The target is large subunit ribosomal protein L7A from Bacillales.

Target sequence: MSYEKVAQANQSIIIGAKQVIKSIKHGDALEVVVAENAERRITDKVLKAANDYDVPITFVESMKKLGEASGIDVGAAAVAINK

Starting antibody Fv, numbered sequentially along its heavy (H:) and light (L:) chains: VH: EVQLVQSGAEVKKPGASVKVSCKASGYTFTDYWMHWVRQAPGQGLEWIGGILPESGVPYYRRKFQGRVTMTADTSTSTVYMELSSLRSEDTAVYYCARIPPGDLGAGSENFYWGQGTLVTVSS VL: DVQVTQSPSSLSASVGDRVTITCRSSQSLLGGYGVYALSWYLHKPGKAPQLLIYDNSKRASGVPDRFSGSGSGTDFTLTISSLQPEDFATYYCLQTRTLPLTFGQGTKVEIK

Predicted complex (target, then binder):
Amino acid sequence: MSYEKVAQANQSIIIGAKQVIKSIKHGDALEVVVAENAERRITDKVLKAANDYDVPITFVESMKKLGEASGIDVGAAAVAINK
Amino acid sequence: EVQLVQSGAEVKKPGASVKVSCKASGYTFTDYWMHWVRQAPGQGLEWIGGILPESGVPYYRRKFQGRVTMTADTSTSTVYMELSSLRSEDTAVYYCARIPPGDLGAGSENFYWGQGTLVTVSS
Amino acid sequence: DVQVTQSPSSLSASVGDRVTITCRSSQSLLGGYGVYALSWYLHKPGKAPQLLIYDNSKRASGVPDRFSGSGSGTDFTLTISSLQPEDFATYYCLQTRTLPLTFGQGTKVEIK
Repeated sequence: MSYEKVAQANQSIIIGAKQVIKSIKHGDALEVVVAENAERRITDKVLKAANDYDVPITFVESMKKLGEASGIDVGAAAVAINK
Repeated sequence: EVQLVQSGAEVKKPGASVKVSCKASGYTFTDYWMHWVRQAPGQGLEWIGGILPESGVPYYRRKFQGRVTMTADTSTSTVYMELSSLRSEDTAVYYCARIPPGDLGAGSENFYWGQGTLVTVSS
Repeated sequence: DVQVTQSPSSLSASVGDRVTITCRSSQSLLGGYGVYALSWYLHKPGKAPQLLIYDNSKRASGVPDRFSGSGSGTDFTLTISSLQPEDFATYYCLQTRTLPLTFGQGTKVEIK
């Protein structure tokens, strides 16, 4: 599961769109996971940063499930799996 | 009925640009990624990039970054792919395709292809 | 990027033969719905690619039941149980879990 990869990477993850973009720009992100039901304005910024820095993106359907996989009690729009 | 109808064949000289169109019908155009795939003679299928029409934000394969531009016109339900600085190895049939990304296609058959557009680059 | 490698690159077969084609990815293709984001296509010169299998194992509408997909994790197989004359074509797998999307290099199935 794409959510499973996030859950298994627990100590190496960055949660939240702004922090994910920062991780991308610093060259720290190996992969980014984006929730499709998140607000487009937020996820578009992540998508643009990932493309500009040649970082792979996986889309998942649910902010709630992505938050759960990240070990938090709220939804997550984006998560980076760091190197 | 989902349809993807592409513009006609093109003949170009090296160094020129080509812009191929893909008009979509039969579904909510803004909800689905549109992708471009090509096949050069004697070669396999090669993904070029994709765009989400709702936002107009593309994602390009690294190989094409800097030479390709994808745009979407939601008023006409049309996606465009422009490839610049053409070389002879860009001779190919170019396809637009609706392909669900990531987990979003699970459980449904949501794959559709245009008829293809032959682009020939020759001197 | 997720690498996808097909095997074999070509094969020769007779009508009625059982054909298997494999596809290996560099990362798990397991999606969030418990299905693998791998599809199989048939492609003939002059025609658009034809979807055969989506979600690893689900047959597309109108595709004969001699076509089947199986596998898990990183290893996937397309099986044609009894090859027909119209099945001589090039076959591709495509991973759709992660952008950039990546095709396998193709497997050409030829008449023996």

All structures and binding outcomes here were computed, and none was measured.

## Trial 1: H:Tyr59 and L:Leu30

H:tyrosine 59 went to leucine and L:leucine 30 to lysine. The tyrosine had rested against target Leu47, Ala50, Asn51 and Ile57 and hydrogen-bonded to the Val55 backbone, while L:Leu30 touched target Met1. Computed binding fell sharply, and no reliable complex emerged. Losing the well-connected ring and its hydroxyl was a plausible cause.

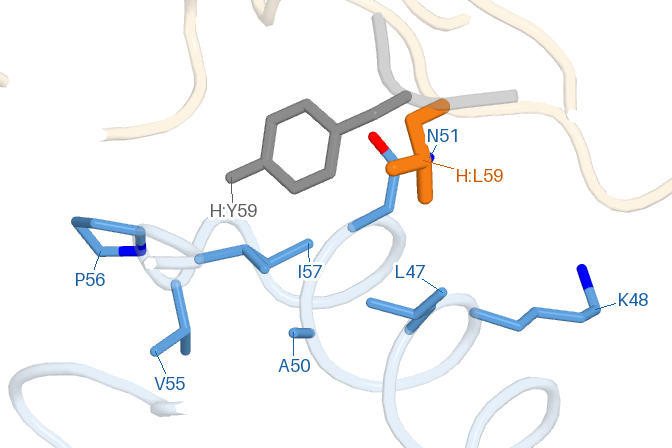
H:tyrosine 59 to leucine near target Leu47, Asn51 and Ile57, with the old side chain gray, the new one orange and the target blue. In every panel, a dashed line is a polar contact in that particular model; the discussion ignores those that don't recur across predictions.

## Trial 2: H:Val57 and H:Gly102

H:valine 57, against target Asp44 and Leu47, changed to aspartate, and H:glycine 102, grazing target Phe59, to glutamate. This was a far poorer predicted binder, with no dependable placement. A carboxylate beside target Asp44 may have been repelled.

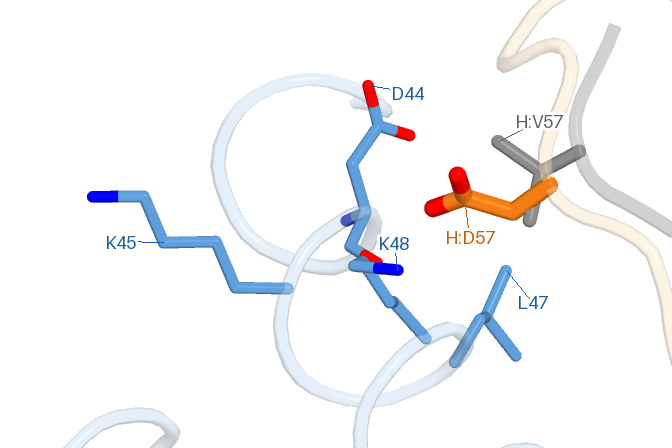
H:valine 57 to aspartate beside target Asp44, Leu47 and Lys48.

## Trial 3: H:Leu52 and H:Glu54

The changes were H:leucine 52 to glutamate and H:glutamate 54 to aspartate. Both old residues met target Arg40, the first by packing and the second through a salt bridge. Computed binding dropped steeply, leaving the structure uncertain. The added acid may have sat badly near target Asp44.

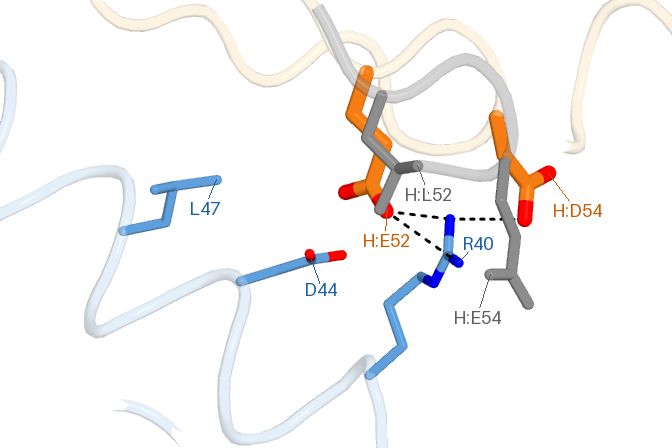
H:leucine 52 to glutamate and H:glutamate 54 to aspartate, with target Arg40, Asp44 and Leu47.

## Trial 4: H:Trp33 and L:Leu99

H:tryptophan 33 went to tyrosine and L:leucine 99 to valine. Both had touched target Phe59; the tryptophan also covered target Leu47, and the leucine shared a backbone hydrogen bond with target Ile57. The result was a much poorer predicted binder that could not be placed reliably. Smaller side chains probably covered this hydrophobic patch less well.

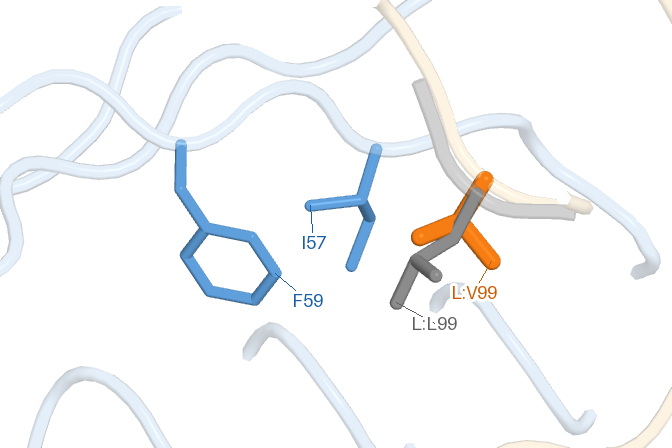
L:leucine 99 to valine, overlaid on the earlier pose beside target Ile57 and Phe59.

## Trial 5: H:Val57 and L:Gly32

H:valine 57, lying on target Asp44 and Leu47, changed to isoleucine, and L:glycine 32, just reaching target Met1, to leucine. Computed binding went down heavily. Crowding or lost glycine flexibility was possible, but there was no trustworthy structure to check.

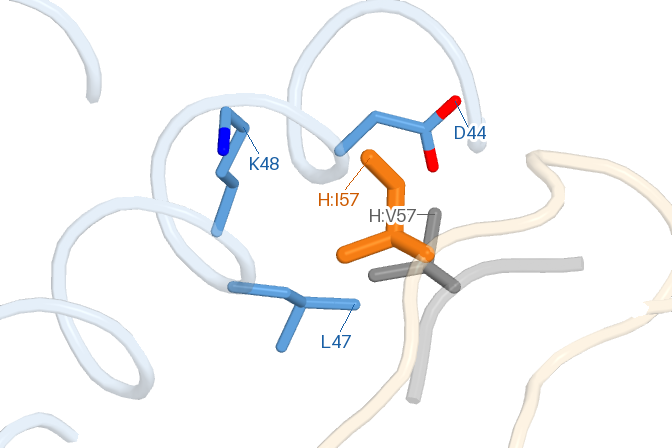
H:valine 57 to isoleucine near target Asp44, Leu47 and Lys48.

## Trial 6: H:Glu54 and H:Pro101

H:glutamate 54, salt-bridged to target Arg40, went to aspartate, and H:proline 101, against target Phe59, to phenylalanine. Computed binding went up, and both changes entered the baseline.

Each new residue kept its predecessor's partner. Hydrogen bonds appeared from the H:Pro58 backbone to target Asn51 and from H:Asp103 to target Ser2, although H:Ser55 lost its bond to target Asp44. Aromatic packing on target Phe59 may have helped, but neither change was tested alone.

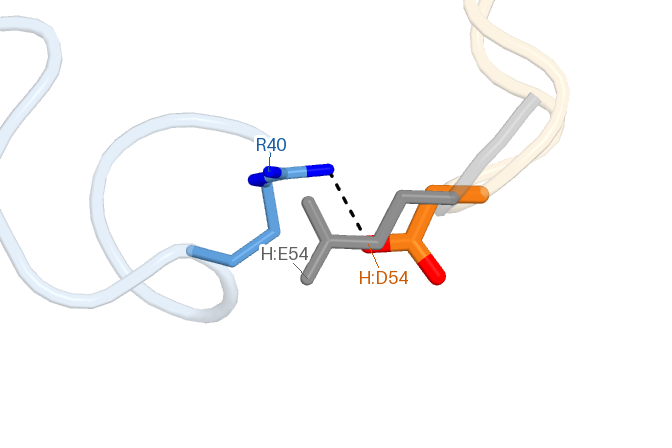
H:glutamate 54 to aspartate beside target Arg40.

## Trial 7: H:Leu52 and H:Asp54

H:leucine 52, now only brushing target Arg40, changed to aspartate, and H:aspartate 54, bridged to that arginine, returned to glutamate. The variant was a far poorer predicted binder, without a settled pose. Together with trial 3, this suggested that an acid was unwelcome at H:52.

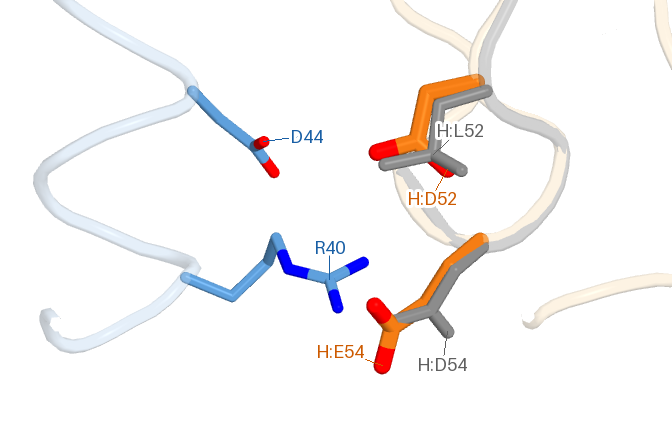
H:leucine 52 to aspartate and H:aspartate 54 to glutamate, overlaid on the earlier pose with target Arg40 and Asp44.

## Trial 8: H:Gly105 and L:Gly31

H:glycine 105, which had no stable target contact, went to lysine, and L:glycine 31, grazing target Met1, to isoleucine. This better predicted binder became the baseline.

Neither new side chain gained a contact, so direct interactions did not explain it. Elsewhere, H:Leu104 regained packing on target Glu36, H:Asp103 left the like charge of target Glu61, and L:Tyr33 lost a hydrogen bond to target Lys65. The loops may have shifted.

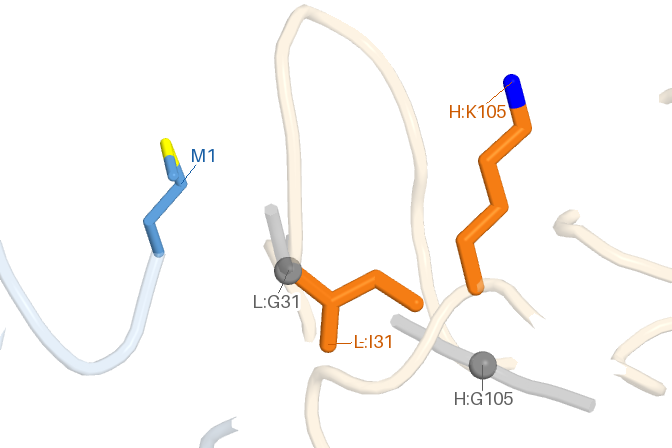
L:glycine 31 to isoleucine and H:glycine 105 to lysine, with target Met1.

## Trial 9: H:Phe101 and L:Leu99

H:phenylalanine 101, on target Phe59, changed to asparagine, and L:leucine 99, packed and backbone-bonded to target Ile57, to histidine. Computed binding fell a long way. The histidine kept those contacts and reached target Phe59, but the asparagine hardly met that ring. More polar side chains probably suited the greasy surface badly.

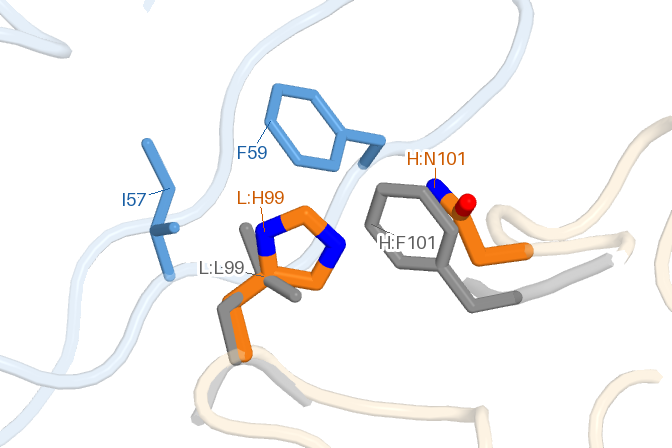
H:phenylalanine 101 to asparagine and L:leucine 99 to histidine near target Ile57 and Phe59.

## Trial 10: H:Leu52 and L:Thr98

H:leucine 52 went to arginine and L:threonine 98 to isoleucine. The leucine had skimmed target Arg40; the threonine had touched target Pro56 and Ile57 and hydrogen-bonded to Thr58. Computed binding rose, and the pair was carried forward.

H:Arg52 formed salt bridges with target Glu36 and Asp44, hydrogen-bonded to Thr43, and lay against Leu47, Phe59 and the like-charged Arg40. L:Ile98 traded its hydrogen bond for packing across target Glu31, Pro56, Ile57 and Thr58. Either change could have driven the gain, and the acidic partners of H:Arg52 offered a reason why acids had fared badly there.

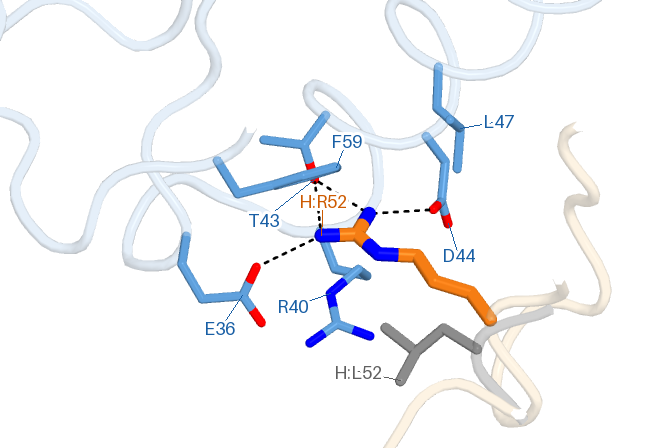
H:leucine 52 to arginine among target Glu36, Arg40, Thr43 and Asp44.

## Trial 11: L:Ile31 and L:Ile98

L:isoleucine 31, brushing target Met1, changed to methionine, and L:isoleucine 98, on target Glu31 and Pro56 through Thr58, to phenylalanine. That made a poorer predicted binder. The methionine stayed peripheral, while the ring missed target Pro56 and Ile57, suggesting an awkward shape for the site.

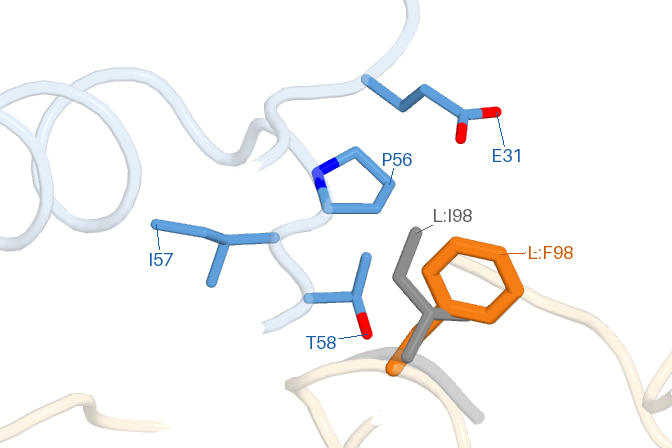
L:isoleucine 98 to phenylalanine beside target Glu31, Pro56, Ile57 and Thr58.

## Trial 12: H:Asp103 and L:Ile98

H:aspartate 103 went to leucine and L:isoleucine 98 back to threonine. The aspartate had hydrogen-bonded to target Ser2, touched Val60 and paired backbones with Phe59; the isoleucine had covered target Glu31 and Pro56 through Thr58. Computed binding went down.

H:Leu103 lay on target Val60 and Glu61 without those hydrogen bonds, and L:Thr98 regained its bond to target Thr58 but packed less widely. Both losses may have counted.

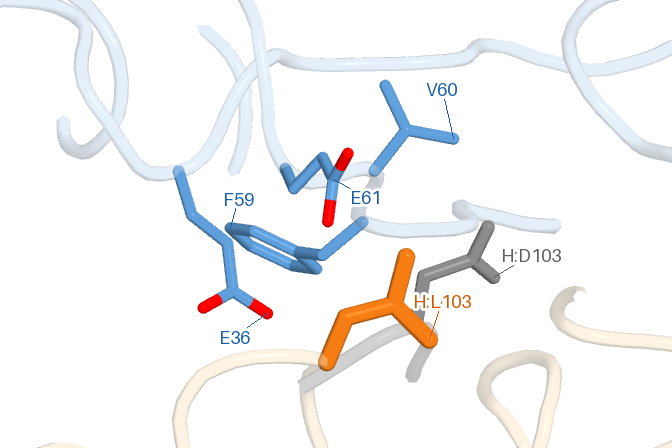
H:aspartate 103 to leucine near target Phe59, Val60 and Glu61, with the old binder overlaid on the new pose.

## Trial 13: H:Asp103 and L:Leu30

H:aspartate 103, the partner of target Ser2, Phe59 and Val60, again changed to leucine, while L:leucine 30, backbone-bonded to target Met1, changed to proline. The design was a poorer predicted binder. The H:103 hydrogen bonds vanished, and proline, which lacks a backbone NH, merely grazed target Ser2. A looser hold on the target's N-terminus was a likely reason.

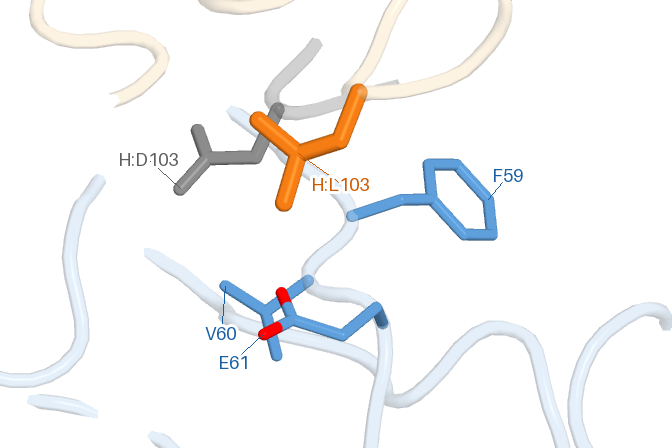
H:aspartate 103 to leucine beside target Phe59, Val60 and Glu61, with the old binder superposed on the new pose.

## Trial 14: L:Tyr33 and L:Ile98

L:tyrosine 33, scarcely touching target Met1, went to arginine, and L:isoleucine 98, against target Glu31 and Pro56 through Thr58, to leucine. Computed binding held about level, and the baseline stayed. The arginine found no stable partner, while leucine kept all of isoleucine's, so either aliphatic side chain seemed to fit.

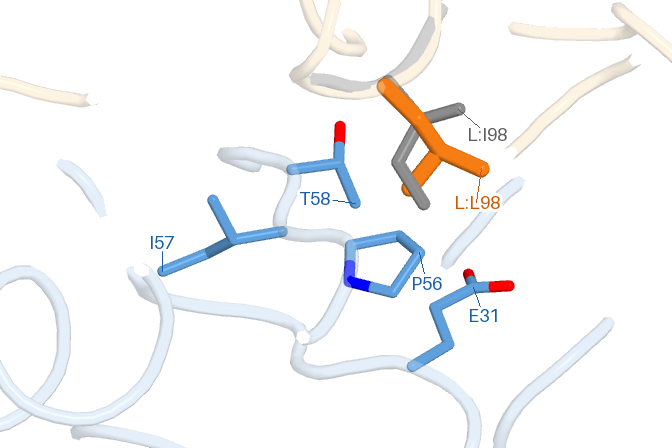
L:isoleucine 98 to leucine with target Glu31, Pro56, Ile57 and Thr58.

## Trial 15: H:Arg52 and H:Asp54

H:arginine 52, bridged to target Glu36 and Asp44, reverted to leucine, and H:aspartate 54, bridged to target Arg40, changed to valine. Computed binding was essentially unchanged, and neither change was kept.

H:Leu52 only brushed target Arg40, and H:Val54 packed against it. Either the salt bridges were worth less than they looked, or valine made up for their loss.

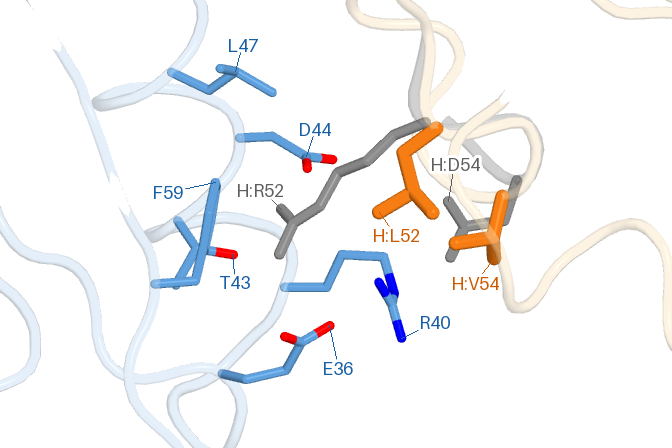
H:arginine 52 to leucine and H:aspartate 54 to valine near target Glu36, Arg40 and Asp44.

## Trial 16: H:Arg52 and L:Ile98

H:arginine 52, paired with target Glu36 and Asp44, went to valine, and L:isoleucine 98, covering target Glu31 and Pro56 through Thr58, to tryptophan. A much poorer predicted binder resulted, with neither new residue holding a stable contact. Since removing the arginine had been tolerated in trial 15, the bulky tryptophan was a reasonable suspect, though valine may have contributed.

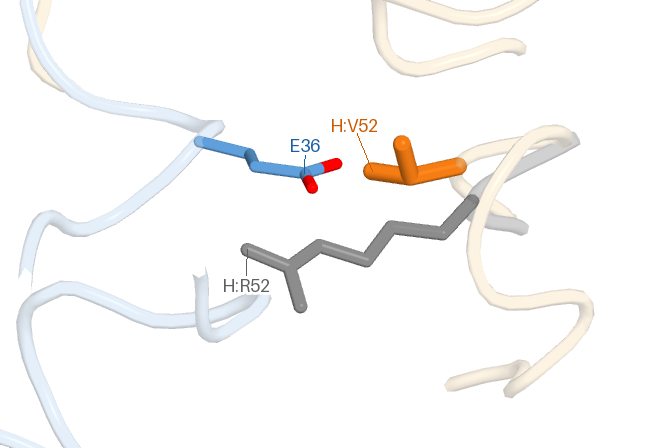
H:arginine 52 to valine near target Glu36, with the old binder overlaid on the new pose.

## Trial 17: H:Asp54 and H:Tyr59

H:aspartate 54, bridged to target Arg40, changed to asparagine, and H:tyrosine 59, nestled among target Leu47, Ala50, Asn51, Val55 and Ile57, to leucine. Computed binding dropped sharply.

Asparagine simply rested on target Arg40. Leucine retained only target Asn51 and Ile57 and lost the hydrogen bond to Val55. Trials 1 and 15 pointed to the tyrosine as the likelier source of the drop.

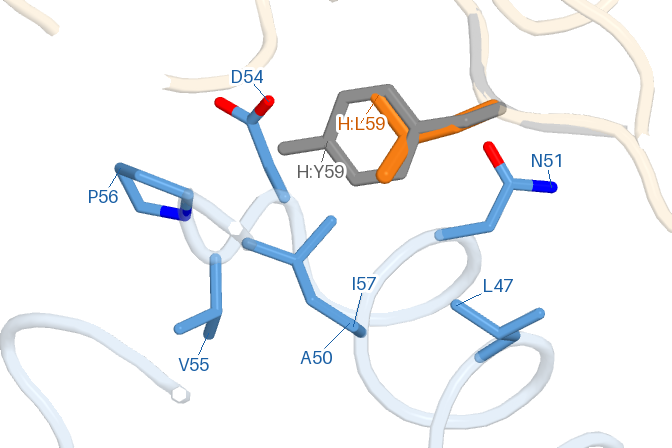
H:tyrosine 59 to leucine among target Leu47, Asn51, Val55 and Ile57.

## Trial 18: H:Arg52 and H:Asp103

H:arginine 52, bridged to target Glu36 and Asp44, and H:aspartate 103, bonded to target Ser2 and Phe59, both went to leucine. This was a poorer predicted binder.

H:Leu52 hardly reached target Arg40. H:Leu103 touched target Tyr3, Val60 and Glu61 and this time kept the Phe59 backbone bond. Every H:Leu103 variant had lost the aspartate's bonds to target Ser2, making those the more consistent explanation.

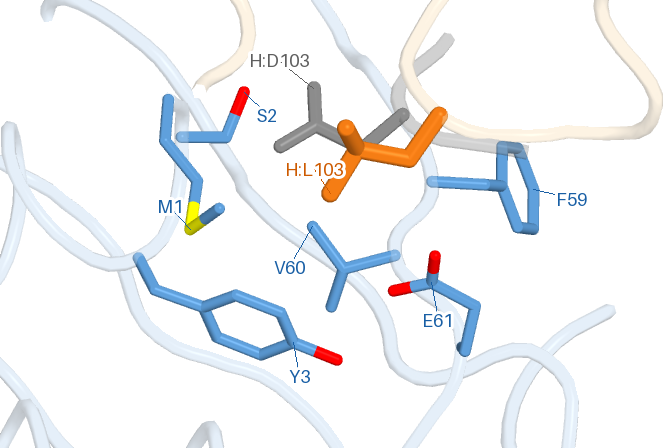
H:aspartate 103 to leucine near target Ser2, Tyr3, Phe59 and Val60.

## The resulting design

The best design came from trial 10 and was a far better predicted binder than the start, with a confidently modelled interface. It carried H:Arg52, H:Asp54, H:Phe101, H:Lys105, L:Ile31 and L:Ile98.

Final sequence: VH: EVQLVQSGAEVKKPGASVKVSCKASGYTFTDYWMHWVRQAPGQGLEWIGGIRPDSGVPYYRRKFQGRVTMTADTSTSTVYMELSSLRSEDTAVYYCARIPFGDLKAGSENFYWGQGTLVTVSS VL: DVQVTQSPSSLSASVGDRVTITCRSSQSLLIGYGVYALSWYLHKPGKAPQLLIYDNSKRASGVPDRFSGSGSGTDFTLTISSLQPEDFATYYCLQTRILPLTFGQGTKVEIK

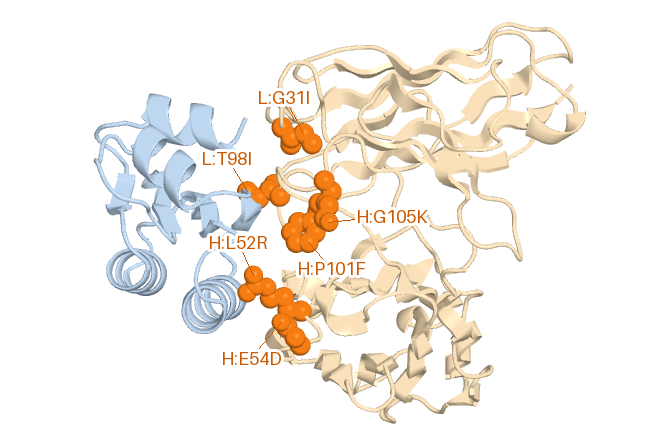
The final complex, with the target pale blue, the binder pale orange and side chains that differ from the start as orange spheres.

## What the predictions favored

Because changes came in pairs, preferences at single positions remained inferences. The predictions favored large nonpolar side chains over target Leu47, Ile57 and Phe59, supplied by H:Trp33, H:Tyr59, H:Phe101 and L:Leu99, plus isoleucine or leucine at L:98. Around that patch, they favored aspartate at H:103 for bonding to target Ser2. H:Arg52 and H:Asp54 complemented nearby target charges, although a leucine and valine pair did about as well.

The choices to avoid, judging by the poorer predicted binders, were acids at H:52, replacements for H:Val57, leucine at H:59 or H:103, aromatic rings at L:98, and smaller or more polar side chains over target Phe59.